The target is an orphan protein from Gammaproteobacteria.

Target sequence: MTHDLPLPLYKKLTVTFRVEPGCLGPDGIEHIEGFCKFAKKEVARLDSDFVRWVITPRYDKTLLETEYKTNNKRLDHDKAEKYLRVFGKELDDFEEHLQDKLSLLIDQYLGR

Starting nanobody (VHH) sequence, numbered sequentially along the chain: DVQLVESGGGLVQPGGSLRLSCAASGFTSGLKVMGWFRQAPGKEREFIGAINIRRGRTFYAVSEWGRFTISRDNSKNTLYLQMNSLRPEDTAVYYCAASNRYFFGSSRGYDYWGQGTLVTVSS

Backbone model:
Amino acid sequence: MTHDLPLPLYKKLTVTFRVEPGCLGPDGIEHIEGFCKFAKKEVARLDSDFVRWVITPRYDKTLLETEYKTNNKRLDHDKAEKYLRVFGKELDDFEEHLQDKLSLLIDQYLGR
Amino acid sequence: DVQLVESGGGLVQPGGSLRLSCAASGFTSGLKVMGWFRQAPGKEREFIGAINIRRGRTFYAVSEWGRFTISRDNSKNTLYLQMNSLRPEDTAVYYCAASNRYFFGSSRGYDYWGQGTLVTVSS
């Protein structure tokens, strides 16, 4: 399968990651907005030929920490996995890399 | 199913140290993350830190860095929390949690929970 890269926005996989304020410590609510803006800038180019990143605070606890969409339609785990495999990515590895990157960015943001 | 059992809680004086253990059993081969949470009386459950099982990378809440260390015994499926320089405000029930997916500090992302072990820091 051949794709013209970068994909147009409606074809990209939108990956939303919702950051718990608690990940930034007891005062996390005061830091969370600034962190999410910082993190979005830092990951903007990661896989950007086919991924669109949304990094946002997790204020609504009914929402999942990670959510996948394409063409504004939610993908379950199996569909997100199939999408990523088209671009040579395995979902487990993709999510592990995201976790590592966000952990490093939290350390950077807080001066650790 | 995965079962998590915490141990090592107890009474300790301020400035002291304590090591908590969390033994994992059952179908543990799919676990990606293990972590520690705590809940003080009248407070919401608070994230302490977690470890990526495959890579061994740890992630901590800011307020706990430098005093708390998370580690894991490769051979025993056991997660540890080493707590140093303990303060009365560290008094809480400490919970072990695990997940088959990669999550950070969201308690909702953890599929398996222990029953907790009480740590009391008091003179």

Every structure and binding outcome here comes from computation rather than experiment.

In this binder, K32T with R101N is predicted to reduce binding sharply. In the starting design, Lys32 in CDR1 forms a salt bridge with target Asp92, while Arg101 in CDR3 pairs with target Glu95 and rests against His77. The variant has no reliable bound structure. Removing positive charges that face acidic residues is a plausible cause, though neither replacement is tested alone. The starting design remains the incumbent, the best so far, on which the next step builds.

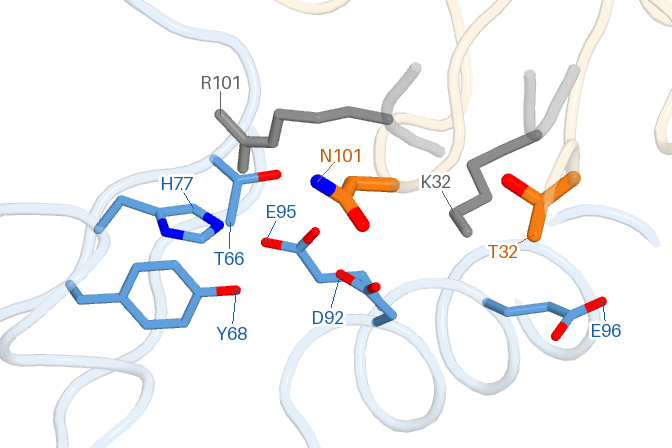
K32T and R101N near target Asp92, Glu95 and His77, with old side chains gray, new ones orange and target residues blue. In every panel, a dashed line is a polar contact in that particular model; only those that persist from model to model count as bonds in the text.

For F104S, the computed call is worse. The binder's Phe104, in CDR3, lies against target Phe17, Cys23, Gln99 and Leu102, and its backbone hydrogen-bonds to Glu65. With serine, the binder cannot be placed with confidence. A small polar side chain probably leaves this largely nonpolar patch uncovered.

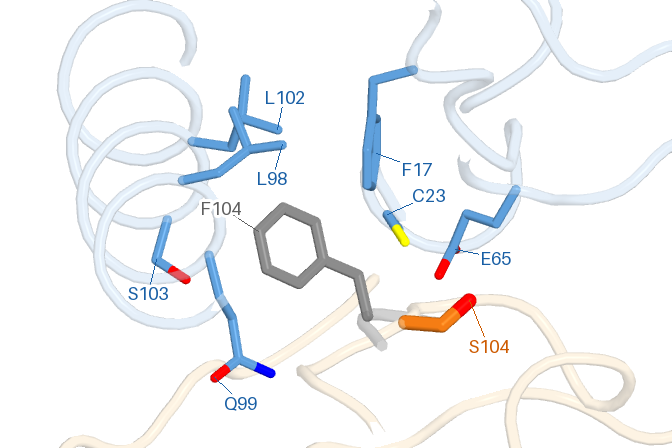
F104S, laid onto the earlier design's pose, near target Phe17, Cys23 and Leu102.

When F104L is applied, the predicted hold on the target strengthens. Leucine keeps the contacts with target Phe17 and Cys23 and the backbone bond to Glu65, and trades Gln99 and Leu102 for Ser103 and Ile106. Elsewhere, binder Arg54 loses its salt bridge to target Asp93. A branched hydrophobic side chain seems to fit this patch better than a flat ring, and F104L joins the incumbent.

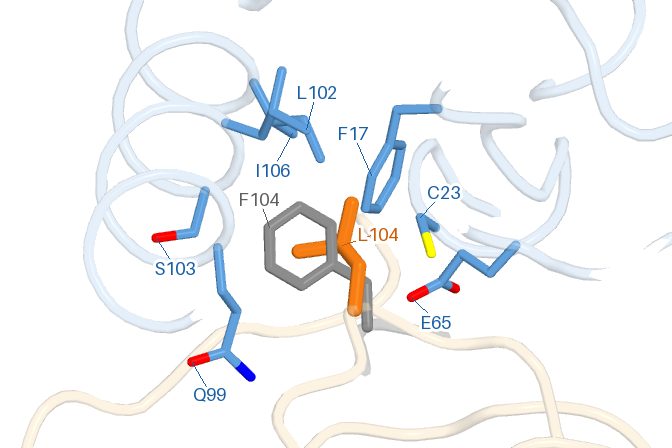
F104L among target Phe17, Cys23, Ser103 and Ile106.

In this binder, R101Y with G105V is expected to reduce binding greatly, and no dependable pose emerges. Tyrosine cannot reproduce the salt bridge from binder Arg101 to target Glu95. Valine adds bulk where the backbone of binder Gly105 comes close enough to hydrogen-bond to target Glu65. Either replacement could be responsible.

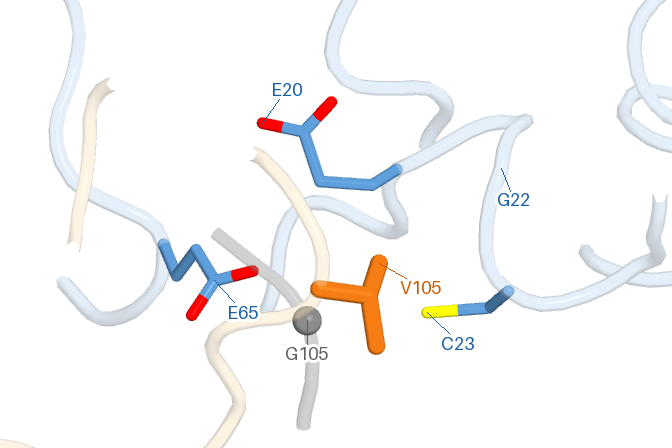
G105V near target Glu20, Cys23 and Glu65.

For R55Y with R101G, the modelled call is far worse. Binder Arg55, in CDR2, and Arg101 form salt bridges with target Glu96 and Glu95, respectively, neighbours on an acidic helix. The variant's placement is too uncertain to read, but neither new residue carries a charge, which suggests that lost attraction to this helix is costly.

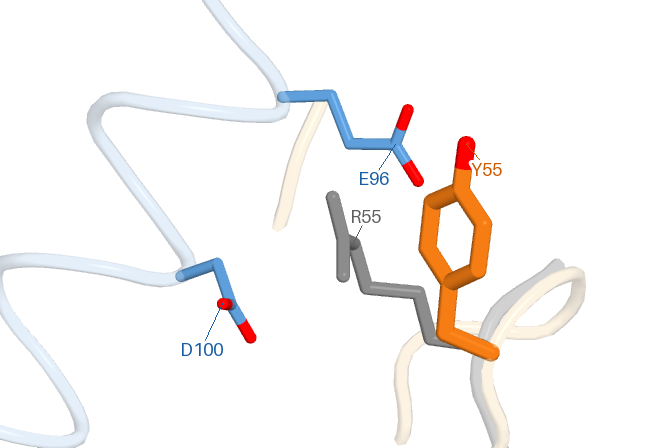
R55Y, laid onto the earlier design's pose, near target Glu96 and Asp100.

When S106A and R108D are applied in CDR3, binding is predicted to strengthen. Binder Arg108 sits near the like charge of target Arg58, whereas Asp108 forms a salt bridge with it, despite lying close to target Glu20. Binder Ala106 gives up serine's hydrogen bonds but still touches target Glu20 and Glu65. Turning repulsion into attraction is a likely benefit, although the step does not separate the replacements. Both enter the incumbent.

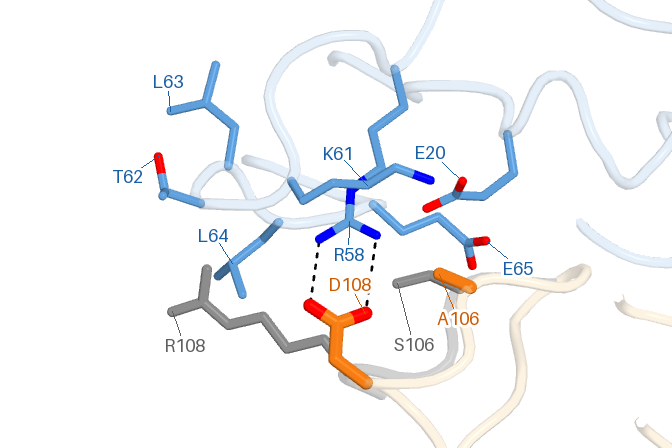
S106A and R108D near target Glu20, Arg58 and Glu65.

In this binder, G105A with A106G reduces computed binding. Position 105 only grazes the target with either residue, while Gly106 loses alanine's close contact with target Glu20 and Glu65. In the framework, binder Ala61 lets go of target Cys23 and Gly25 as binder Val62 meets target Leu24 and Leu110. Moving the glycine may alter how the loop bends, and the incumbent stands.

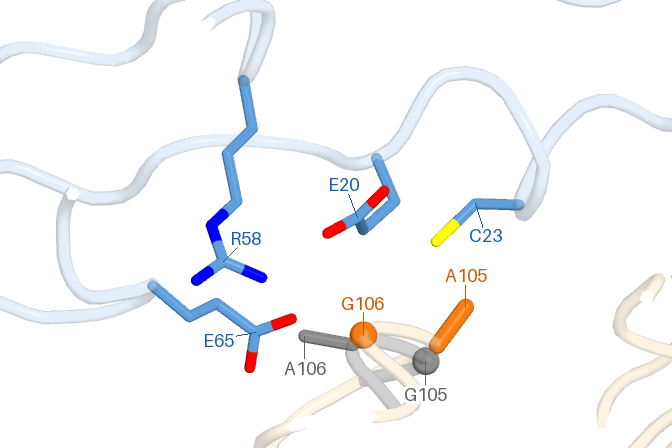
G105A and A106G near target Glu20, Cys23, Arg58 and Glu65.

For R55K with Y102N, the predicted call is worse. Binder Arg55 forms salt bridges with target Glu96 and Asp100, but lysine keeps only the bridge to Asp100. In CDR3, Asn102 touches target Glu95, Glu96 and Gln99, just as tyrosine does. Arginine's broad charged group may span the acids better, or the smaller asparagine may cover the helix less well.

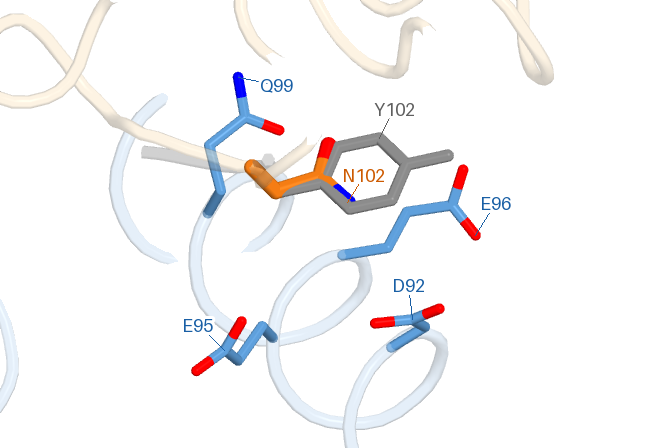
Y102N against target Glu95, Glu96 and Gln99.

When Y102F and F103T are applied, modelled binding strengthens greatly. Binder Phe102 retains tyrosine's contacts and also reaches target Asp92. Binder Thr103 hydrogen-bonds to target Glu65, which the old ring merely leans on, and keeps the backbone bond to Gln99. A hydroxyl plausibly suits that carboxylate better, but the gain belongs to the pair. Both are carried into the incumbent, even though binder Leu104 and Ala106 lose contact with target Ser103 and Glu65, respectively.

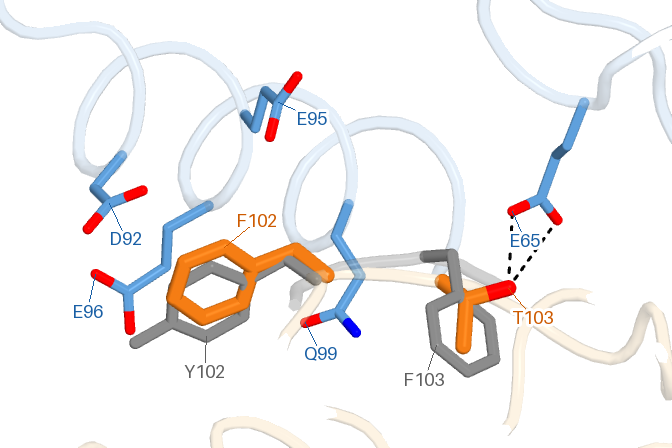
Y102F and F103T near target Glu65, Asp92, Glu96 and Gln99.

In this binder, R55Y with T103E is predicted to reduce binding sharply. Binder Tyr55 still touches target Glu96 but loses the salt bridges to it and Asp100. Binder Glu103 puts a negative charge beside target Glu65 in place of a hydrogen bond, and binder Asn52 loses its bond to target Glu96. Both replacements appear poorly matched to an acidic surface.

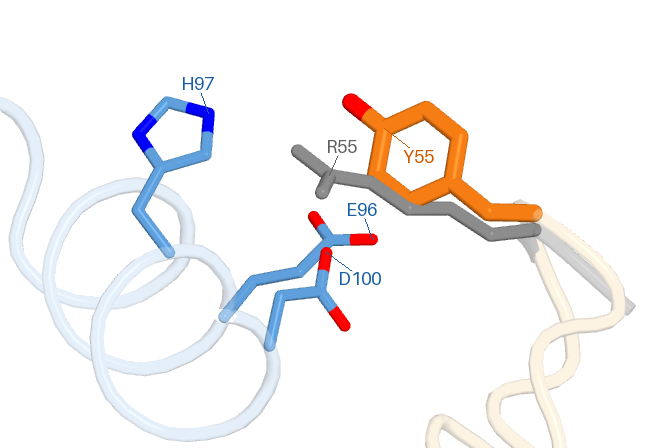
R55Y near target Glu96, His97 and Asp100.

For N52E with L104H, the computed call is far worse. Asn52 in CDR2 hydrogen-bonds to target Glu96 and Gln99, whereas glutamate only brushes Ser103. Binder His104 contacts target Cys23 and Glu65, abandoning Phe17 and Leu102. The binder shifts, and its CDR2 arginines rearrange their salt bridges. Added charge near the acidic helix and polarity in the hydrophobic patch may both contribute.

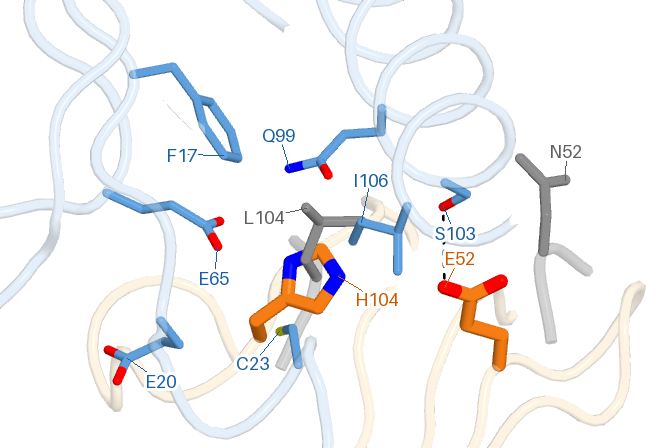
N52E and L104H near target Phe17, Cys23, Glu65 and Gln99.

When L104F and G105R are applied, binding is expected to weaken greatly. The pose moves, and binder Phe104 lies on target Glu95 and Gln99, away from leucine's partners Phe17 and Leu102. Binder Arg105 gains hydrogen bonds to target Gln99 and Ser103, but binder Asn52, Tyr60 and Ala61 all lose contacts. The extra bulk probably pushes the loop out of its seat.

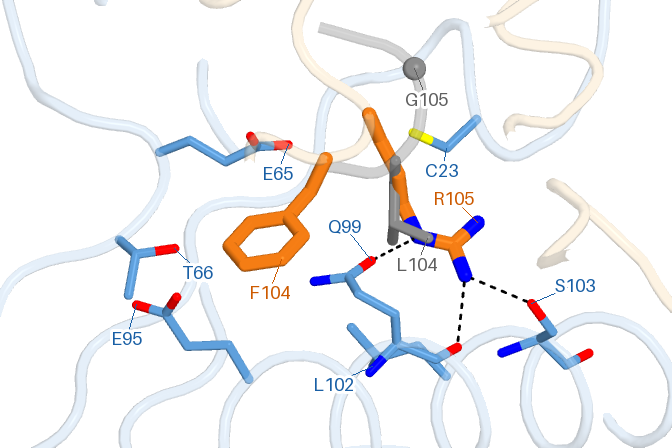
L104F and G105R near target Cys23, Glu95, Gln99 and Ser103.

In this binder, T103K with L104M sharply reduces predicted binding. Binder Lys103 loses threonine's hydrogen bond to target Glu65 and, despite its charge, forms no salt bridge there. Binder Met104 still reaches target Phe17 and Leu102, while binder Asn52 loses its bond to target Gln99. The missing bonds may matter, though the contacts do not fully explain so large a drop.

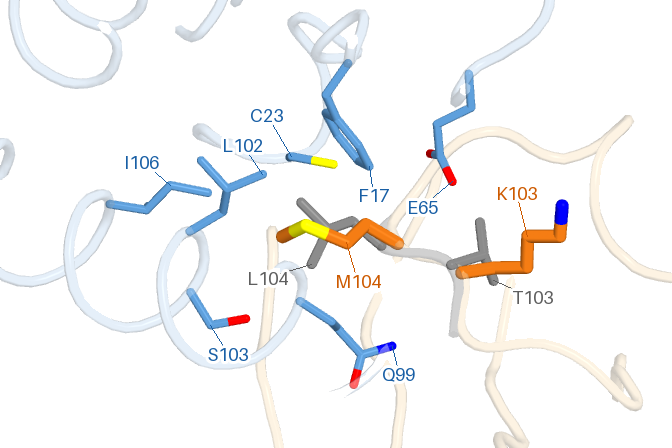
T103K and L104M near target Phe17, Glu65, Gln99 and Leu102.

For F102L with L104F, the modelled call is far worse. Leucine at binder position 102 loses target Gln99. Binder Phe104 touches more of the target than leucine does, adding Cys23, Gln99, Ser103 and Ile106, yet the backbone bond between binder Ala61 and target Gly25 disappears. More contact need not mean a better fit, as the earlier F104L step also suggests.

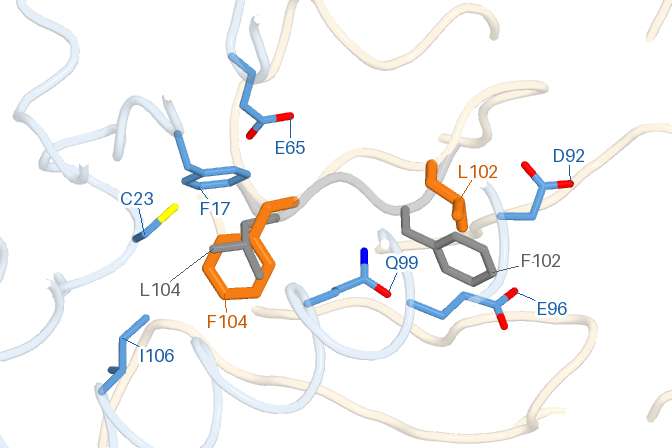
F102L and L104F near target Phe17, Cys23, Glu96 and Gln99.

When F102S and D108Q are applied, predicted binding stays about the same. Binder Ser102 keeps target Glu95 and Glu96 but loses Asp92 and Gln99. Binder Gln108 exchanges the salt bridge with target Arg58 for a hydrogen bond, touches Leu64 and avoids repulsion from Glu20. Gains and losses may cancel, or both replacements may be mild. The incumbent is kept.

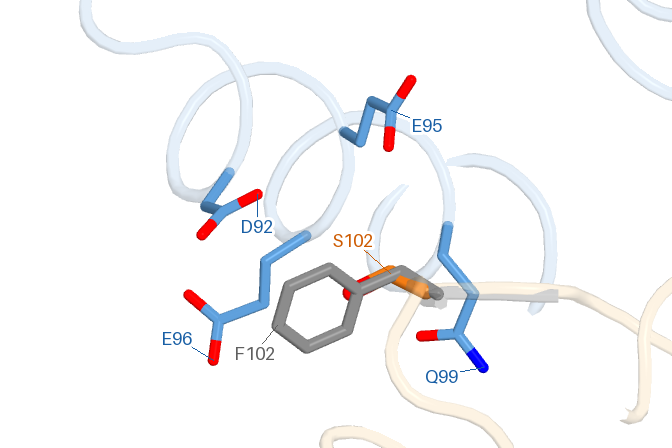
F102S near target Asp92, Glu95, Glu96 and Gln99.

In this binder, G105F is expected to reduce binding greatly. Glycine hardly meets the target, whereas the ring presses against target Glu20, Cys23 and Ile106. Although some other contacts form, binder Ala61 loses its backbone bond to target Gly25, and binder Arg57 no longer rests against target Asp100. This lone replacement suggests that bulk at position 105 disturbs the wider fit.

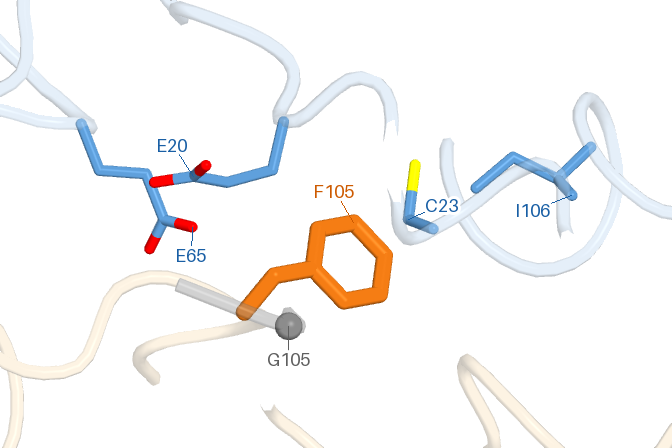
G105F near target Glu20, Cys23, Glu65 and Ile106.

For K32R with R57Y, the computed call is worse. Binder Arg32 preserves the salt bridge to target Asp92. In CDR2, Tyr57 gives up arginine's salt bridge with target Asp100 and lies against the target's Ser103 and Leu104 instead. The lost charge pair is a plausible cause, though neither replacement is isolated.

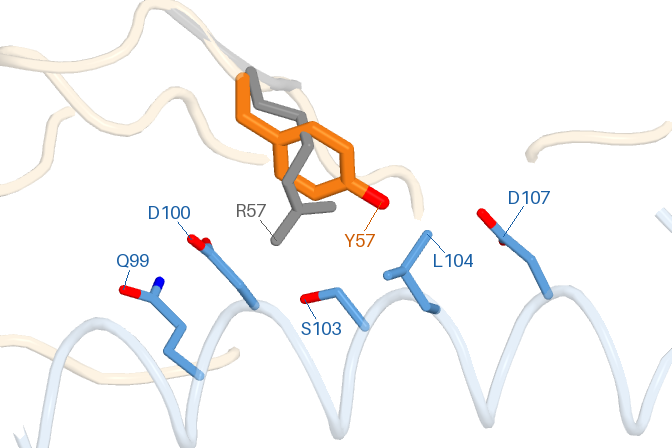
R57Y near target Asp100, Ser103 and Leu104.

The best design overall is the incumbent carrying Y102F, F103T, F104L, S106A and R108D. It is predicted to bind far better than the start, and its interface is modelled with confidence.

Final sequence: DVQLVESGGGLVQPGGSLRLSCAASGFTSGLKVMGWFRQAPGKEREFIGAINIRRGRTFYAVSEWGRFTISRDNSKNTLYLQMNSLRPEDTAVYYCAASNRFTLGASDGYDYWGQGTLVTVSS

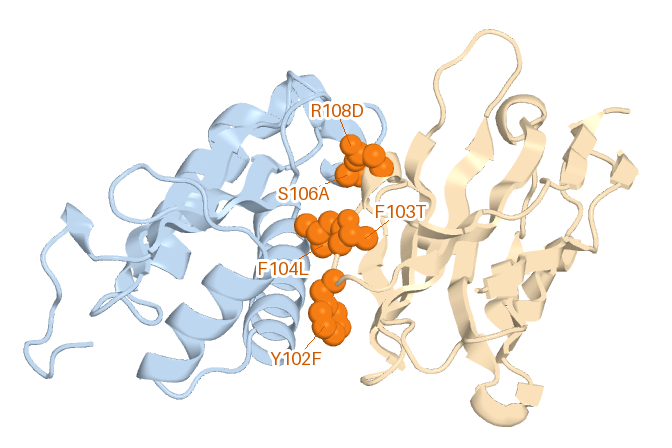
The final complex, with the target pale blue, the binder pale orange and side chains that differ from the start as orange spheres.

The predictions favor a binder that meets the target's acidic helix with positive charge. Binder Lys32, Arg54, Arg55 and Arg57 engage target Asp92, Asp93, Glu96 and Asp100, while neutral Asn52 in the binder supplies hydrogen bonds. Binder Arg101 also seems worth keeping: it is not among the final contacts, but every paired step that removes it fares far worse.

In CDR3, the favored combination is phenylalanine at 102 along the helix, a small hydrogen-bonding threonine at 103 facing target Glu65, and leucine at 104 against target Phe17 and Leu102. Glycine at 105 and alanine at 106 keep the next stretch compact, and aspartate at 108 complements target Arg58. Serine at 102 with glutamine at 108 does about as well.

The predictions argue against a polar or aromatic residue at binder position 104 and against bulk at 105. With less certainty, because the evidence comes from paired replacements, they also disfavor removing the CDR2 arginines at 55 and 57, an acid at 52, either charge at 103, and a positive charge at 108.